Designing a minibinder against a GCN5-related N-acetyltransferase

The binder covers a surface formed by a loop, the helical stretches on either side of it, and a separate segment of strand and loop on a GCN5-related N-acetyltransferase from Halobacteriales. All structures and binding effects here come from computation and are not laboratory measurements.

Target sequence: MPSIRRATEADAKPILDLRCASIRAFGTERYHEEQVERWAAHPFGSAPYLESIRNESESVAVAEGNGELAGFGRVELDTGVVSAVYVHPDYARNGVGSALLSHLESVARDAGVDSLTLHASLNAVPFYEEHGYERVSTVTHEVTGGVELACVEMRRDISVE

Starting binder, 63 residues: MTEKEKFELYLYRPYKDYRKKGLSEKEVFEVFKKNPEAFKKWFVENGISEEAFDKYFEEVMEQ

Backbone model:
């Protein structure tokens, strides 16, 4: 099992690479090729992850195994939003996503957050349902170039854990 | 950080601020396109060469 740790600035580029690999491997299950490429696009490079790592109102965690990143997750503590859970395709079905999500929930709970919301990609909806998240509504997520992904807003009360 | 990475970070910051104000990505890029010279002056004052700004700005705006 890869270990979970807080991301450092040195992780920003590996996180970008891992995100792109994950989207390309899993996104085609529910989305067209152009949607996947625009979702994986990174017009600002690793800058968003570097900024999130530096930002005290966000928590970024990585799963590390065999000297490489197996996944990462991000939660915005002031809004209670899980903004990322990505698993490298080489580590699929090894509990990495569950471990990342559990860690993000623990960090949020320790920060006084009572519930978490997220916009799940369609391919990720079953994963979040297995972890106690409920569907709230269908939403649209804008990706690079004005392309849209249909996503599902989901929510979980974490105060009872 | 490379010059490209600095450019990306410097542009991402105002992008994020506009997104927090409710603008879509497309709307933010339209704002950037209206006043490229104001951005260019600030980026150059902060260590991005004029040539690098012109190249990278065009690349991002053409996405």

Each mutant is built on the best design so far and compared with it. Swaps are always in the binder, and they carry forward only when a mutant takes the lead.

Q: The binder's Leu11 and Tyr15 rest against the target's Phe44, and Ser24 grazes its Glu142. What does L11I/Y15F/S24N do?

A: Predicted binding is weaker. The new residues touch the same partners, so the contacts do not explain the loss, and no single swap can be blamed.

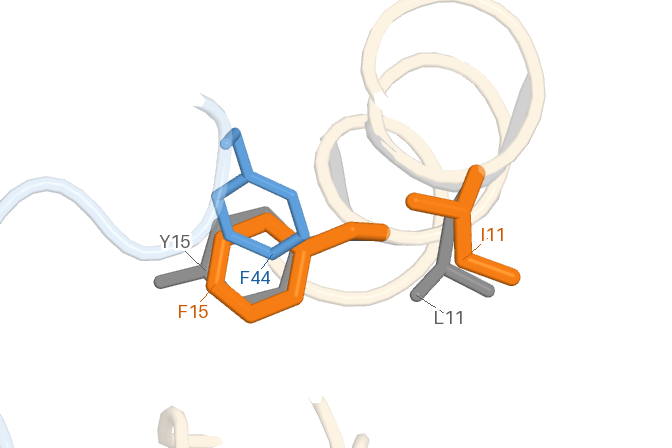
L11I and Y15F beside Phe44, with old side chains in gray, new ones in orange and target residues in blue. These views use one predicted model apiece and draw its polar contacts as dashes; some don't hold up in repeat predictions, and the text doesn't count them.

Q: The binder's Tyr12 lies across the target's Phe44, Ala47, Pro48 and Glu51. Arg13 forms a salt bridge with Glu51, near the target's like-charged Arg54, and Ser24 skims Glu142. How does Y12M/R13K/S24R fare?

A: It is expected to hurt greatly, and the binder cannot be placed reliably on the target. Losing the broad tyrosine ring is a plausible cause, though the other swaps may contribute.

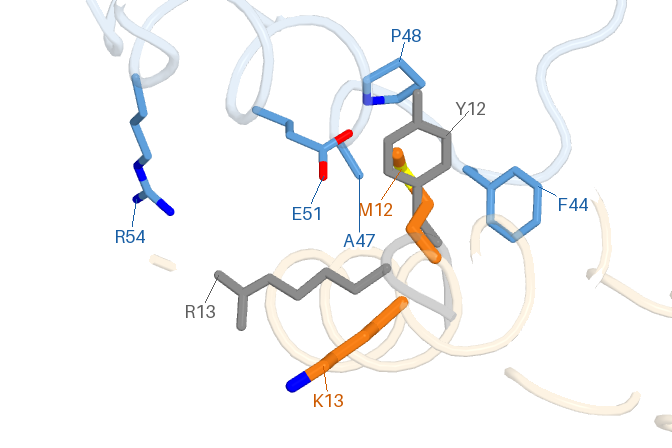
Y12M and R13K with the target's Phe44, Ala47, Pro48, Glu51 and Arg54.

Q: The binder's Glu8 touches the target's Phe44, and Gln63 touches its Pro43. Glu25 hydrogen-bonds through its backbone to Glu142 and also bonds to the backbone of the target's Gly145. What follows from E8Y/E25S/Q63L?

A: Predicted binding is much weaker. Tyr8 reaches Gly45 as well as Phe44, Leu63 stays on Pro43, and Ser25 keeps only the Glu142 bond. These modest shifts leave the size of the drop unexplained.

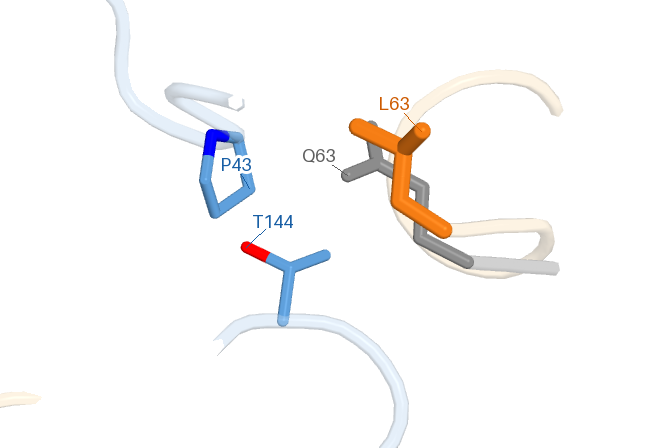
Q63L near the target's Pro43 and Thr144.

Q: What if Gln63, which leans on the target's Pro43, is swapped alone in Q63I?

A: Predicted binding is essentially unchanged. Ile63 touches both Pro43 and the target's Thr144, but extra nonpolar contact from the chain end seems to be worth little.

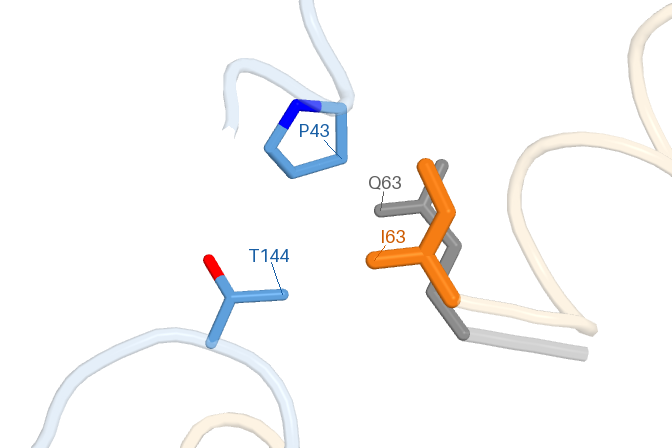
Q63I with the target's Pro43 and Thr144.

Q: The binder's Glu25 makes hydrogen bonds with the target's Glu142 and Gly145. Does E25V help or hurt?

A: The swap is expected to help, and this mutant becomes the best design so far. Val25 gives up the Gly145 bond, keeps its backbone bond to Glu142 and now nestles against that residue. A compact, uncharged side chain probably suits this acidic neighbor better than another acid does.

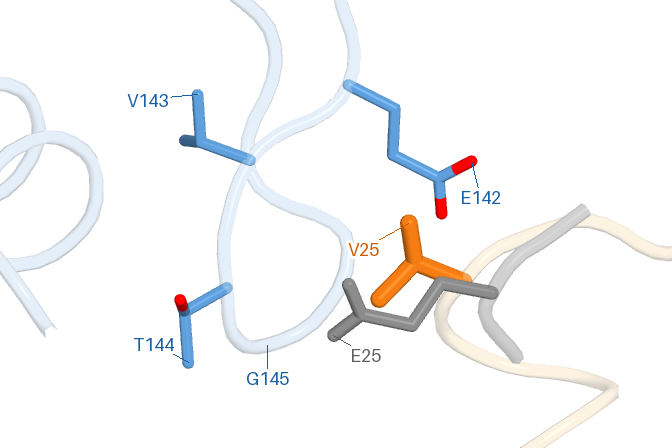
E25V beside the target's Glu142, Val143, Thr144 and Gly145.

Q: Pro14, in the binder's first helix, has no lasting contact with the target. What comes of P14A?

A: Predicted binding is stronger, so Ala14 is kept alongside Val25. It makes no steady contact either, but the binder's Lys26 now meets the target's Gly146, while Gln63 leaves Pro43. Proline lacks the backbone NH that helical hydrogen bonding uses, so alanine may steady a helix that carries much of the interface.

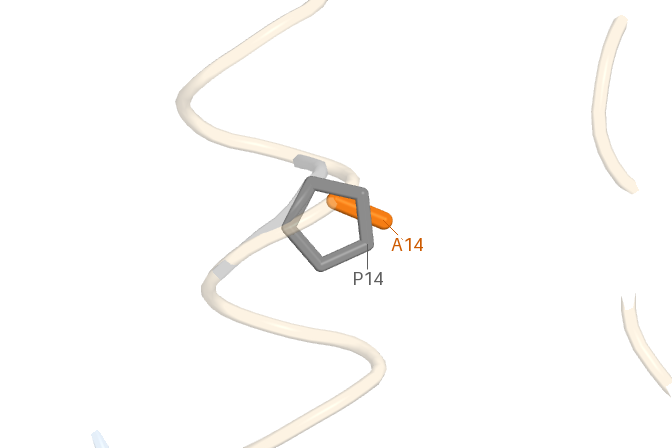
P14A, with no target residue near enough to be drawn.

Q: The binder's Glu8 sits against the target's Phe44, while Glu30 and Glu62 make no steady contact. What is the effect of E8D/E30D/E62N?

A: Predicted binding stays about level. Asp8 still meets Phe44, and the other two stay clear of the target. The binder's Leu9 loses touch with the target's Ala47, and its Val60 with Pro43, apparently at little net cost.

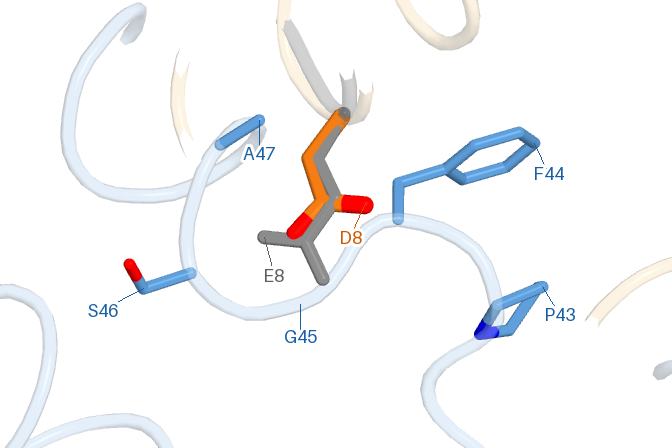
E8D beside the target loop and helix from Pro43 to Ala47.

Q: Glu8 contacts the target's Phe44. Trp42, in the binder's third helix, has no steady target contact, and Val60, in its fourth, rests on the target's Pro43. How does E8D/W42L/V60A compare?

A: This mutant is expected to help, and all three swaps carry forward. Asp8 stays on Phe44, Leu42 has no steady target contact, and Ala60 only brushes Pro43. The binder's Gln63 returns to Pro43 and hydrogen-bonds to the backbone of the target's His42. Smaller side chains may let the binder's tail settle closer, but no one swap can take the credit.

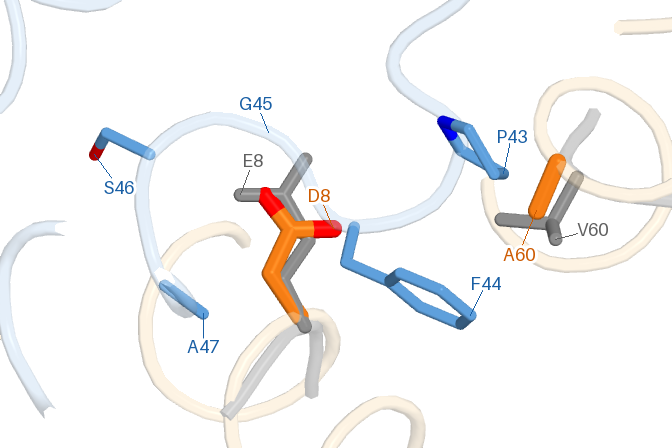
E8D and V60A with the target's residues from Pro43 to Ala47.

Q: The binder's Ala60 only just reaches the target's Pro43. What happens with A60M?

A: Predicted binding weakens. Met60 finds no steady partner on the target, and Gln63 loses both its His42 hydrogen bond and its Pro43 contact. The longer side chain probably displaces the tail.

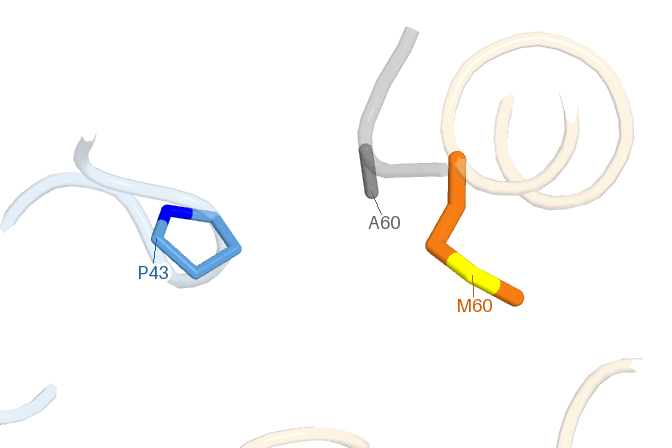
A60M near the target's Pro43.

Q: Phe29, in the binder's second helix, presses against the target's Pro43 and Phe44. What does F29L do?

A: This single swap is expected to hurt badly. Leu29 holds neither contact. Leucine is still hydrophobic, so the reach and flat face of the aromatic ring are probably what suit these two target rings.

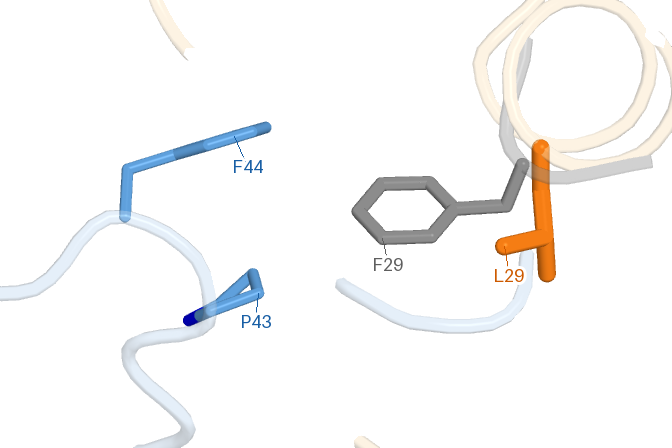
F29L with the target's Pro43 and Phe44.

Q: The binder's Asp8 touches the target's Phe44, Ala14 has no steady contact, and Val25 lies against Glu142 with a backbone hydrogen bond. What about D8E/A14P/V25E, which restores three starting residues?

A: Predicted binding becomes far weaker. Glu8 stays on Phe44 and Pro14 makes no steady contact. Glu25 touches the target's Thr144 but loses the backbone bond and puts its charge near Glu142. The binder's Lys26 also leaves Gly146, Phe29 leaves Pro43, and Gln63 loses its His42 bond. Charge repulsion and a disturbed helix would both fit the earlier single swaps.

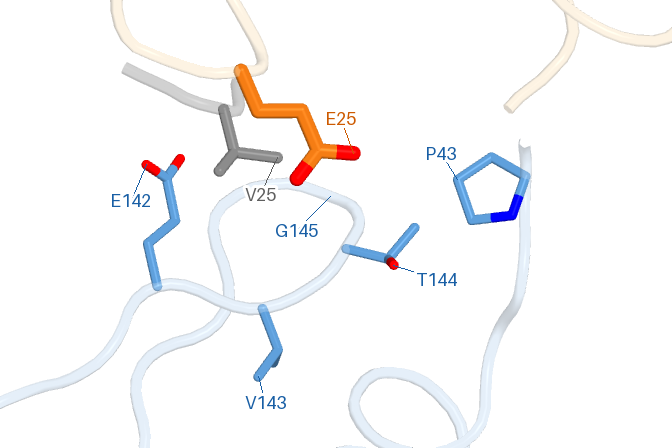
V25E with the target's Pro43 and its residues from Glu142 to Gly145.

Q: The binder's Leu11 flanks the target's Phe44. How does L11K turn out?

A: It is expected to hurt. Lys11 keeps the Phe44 contact and gains a hydrogen bond to the backbone of Pro43, but Gln63 lets go of His42 and Pro43. The new bond probably cannot repay that loss and the cost of putting a charge in a nonpolar patch.

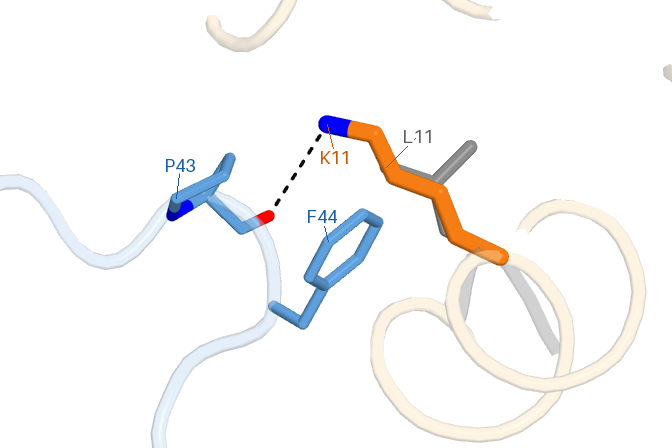
L11K beside the target's Pro43 and Phe44.

Q: The binder's Tyr12, Tyr15 and Phe29 all touch the target's Phe44. Tyr12 also covers Ala47, Pro48 and Glu51, and Phe29 reaches Pro43. What results from Y12I/Y15V/F29M?

A: Predicted binding is very much weaker, and no dependable bound arrangement emerges. Removing three rings probably dismantles the pocket around Phe44, although their separate shares are unknown.

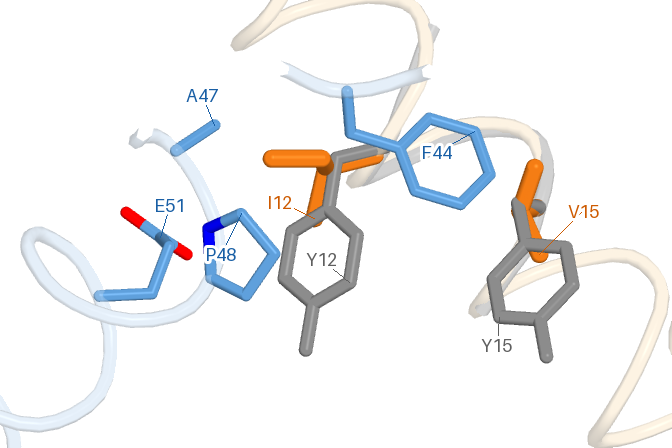
Y12I and Y15V, overlaid on the earlier design's pose, with the target's Phe44, Ala47, Pro48 and Glu51.

Q: The binder's Asp8 also borders the target's Phe44. What does D8F change?

A: Predicted binding hardly moves. Phe8 touches Pro43 as well as Phe44. With a small acid and a large ring doing equally well, this position seems to be a tolerant rim of the site.

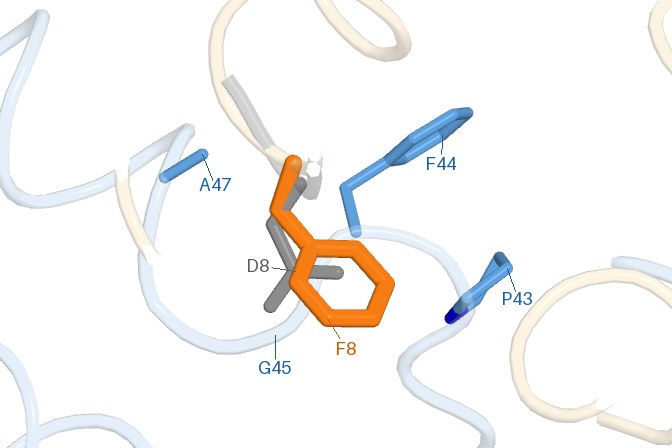
D8F with the target's Pro43, Phe44, Gly45 and Ala47.

Q: The binder's Phe32 has only glancing contact with the target's Phe44. What is the outcome of F32Y?

A: The swap is expected to make little difference. Tyr32 makes the same faint contact, which suggests that the added hydroxyl is accommodated without adding anything.

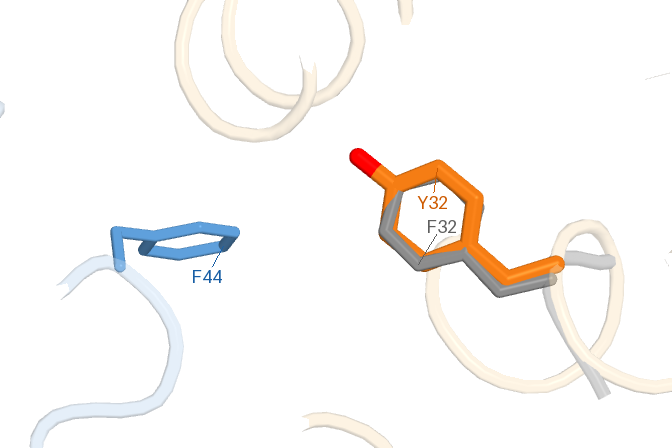
F32Y near the target's Phe44.

Q: The binder's Asp8 meets the target's Phe44, Leu9 rests against its Glu51, and Phe32 grazes Phe44. How does D8N/L9V/F32R do?

A: Predicted binding falls sharply. Asn8 stays on Phe44, Val9 only skims Ala47 and Glu51, and Arg32 brushes Phe44. The binder's Lys26 loses its Gly146 contact and Gln63 its His42 bond. The shorter reach at position 9 or a charge replacing the ring at 32 could be responsible, but neither is tested alone.

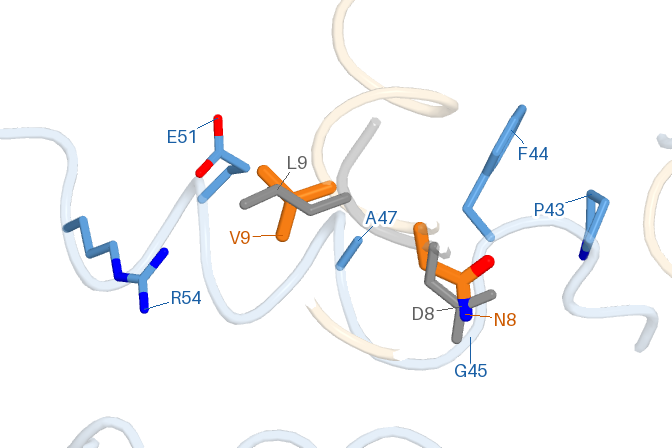
D8N and L9V with the target's Pro43, Phe44, Gly45, Ala47, Glu51 and Arg54.

Q: The binder's Val25 sits against the target's Glu142 and hydrogen-bonds to it through the backbone. What does V25F bring?

A: It is expected to hurt. Phe25 keeps that bond and spreads over the target's Pro43, Glu142, Thr144 and Gly145. However, Lys26 loses Gly146, Phe29 loses Pro43, and Gln63 loses its His42 bond. The bulky ring probably wins its contacts by pushing other binder residues out of place.

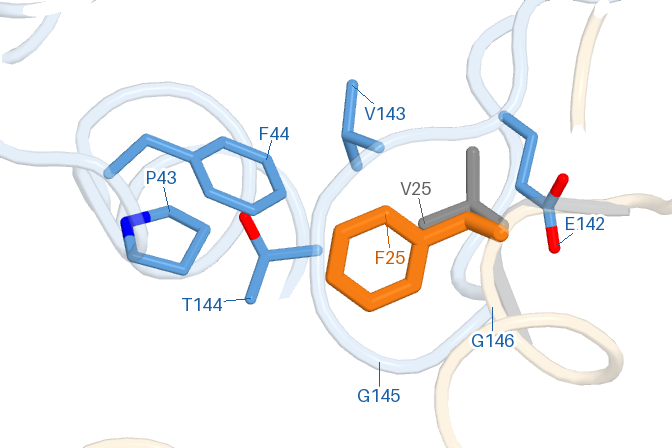
V25F with the target's Pro43, Phe44 and residues from Glu142 to Gly146.

The best design overall carries E8D/P14A/E25V/W42L/V60A. Its predicted binding is much stronger than that of the start, and its interface is modelled with confidence.

Final sequence: MTEKEKFDLYLYRAYKDYRKKGLSVKEVFEVFKKNPEAFKKLFVENGISEEAFDKYFEEAMEQ

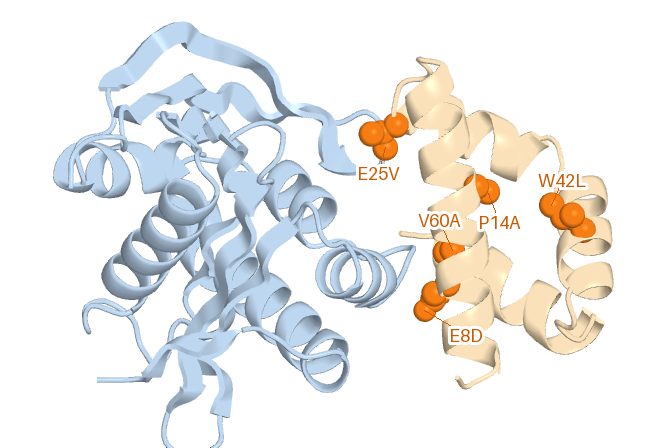
The final complex, with the target in pale blue, the binder in pale orange and side chains that differ from the start as orange spheres.

The predictions favor a binder that encloses the target's Phe44 with Leu11, Tyr12, Tyr15 and Phe29. The case for an aromatic ring is clearest at position 29, while the evidence for 12 and 15 comes from combined swaps. Every design that takes the lead also keeps Leu9 against the target's Glu51 and Arg13 for a salt bridge to it.

Beside the target's Glu142, the predictions favor a compact, nonpolar valine at binder position 25, with the backbones of residues 25 and 26 supplying hydrogen bonds. They prefer alanine to proline at 14, and alanine to methionine at 60, where a small side chain seems to let Gln63 reach the target's His42 and Pro43. Position 8 accepts aspartate or phenylalanine, and 32 accepts phenylalanine or tyrosine. The modelled results argue against stripping rings from around Phe44, placing lysine at 11, and putting an acid or a bulky ring at 25.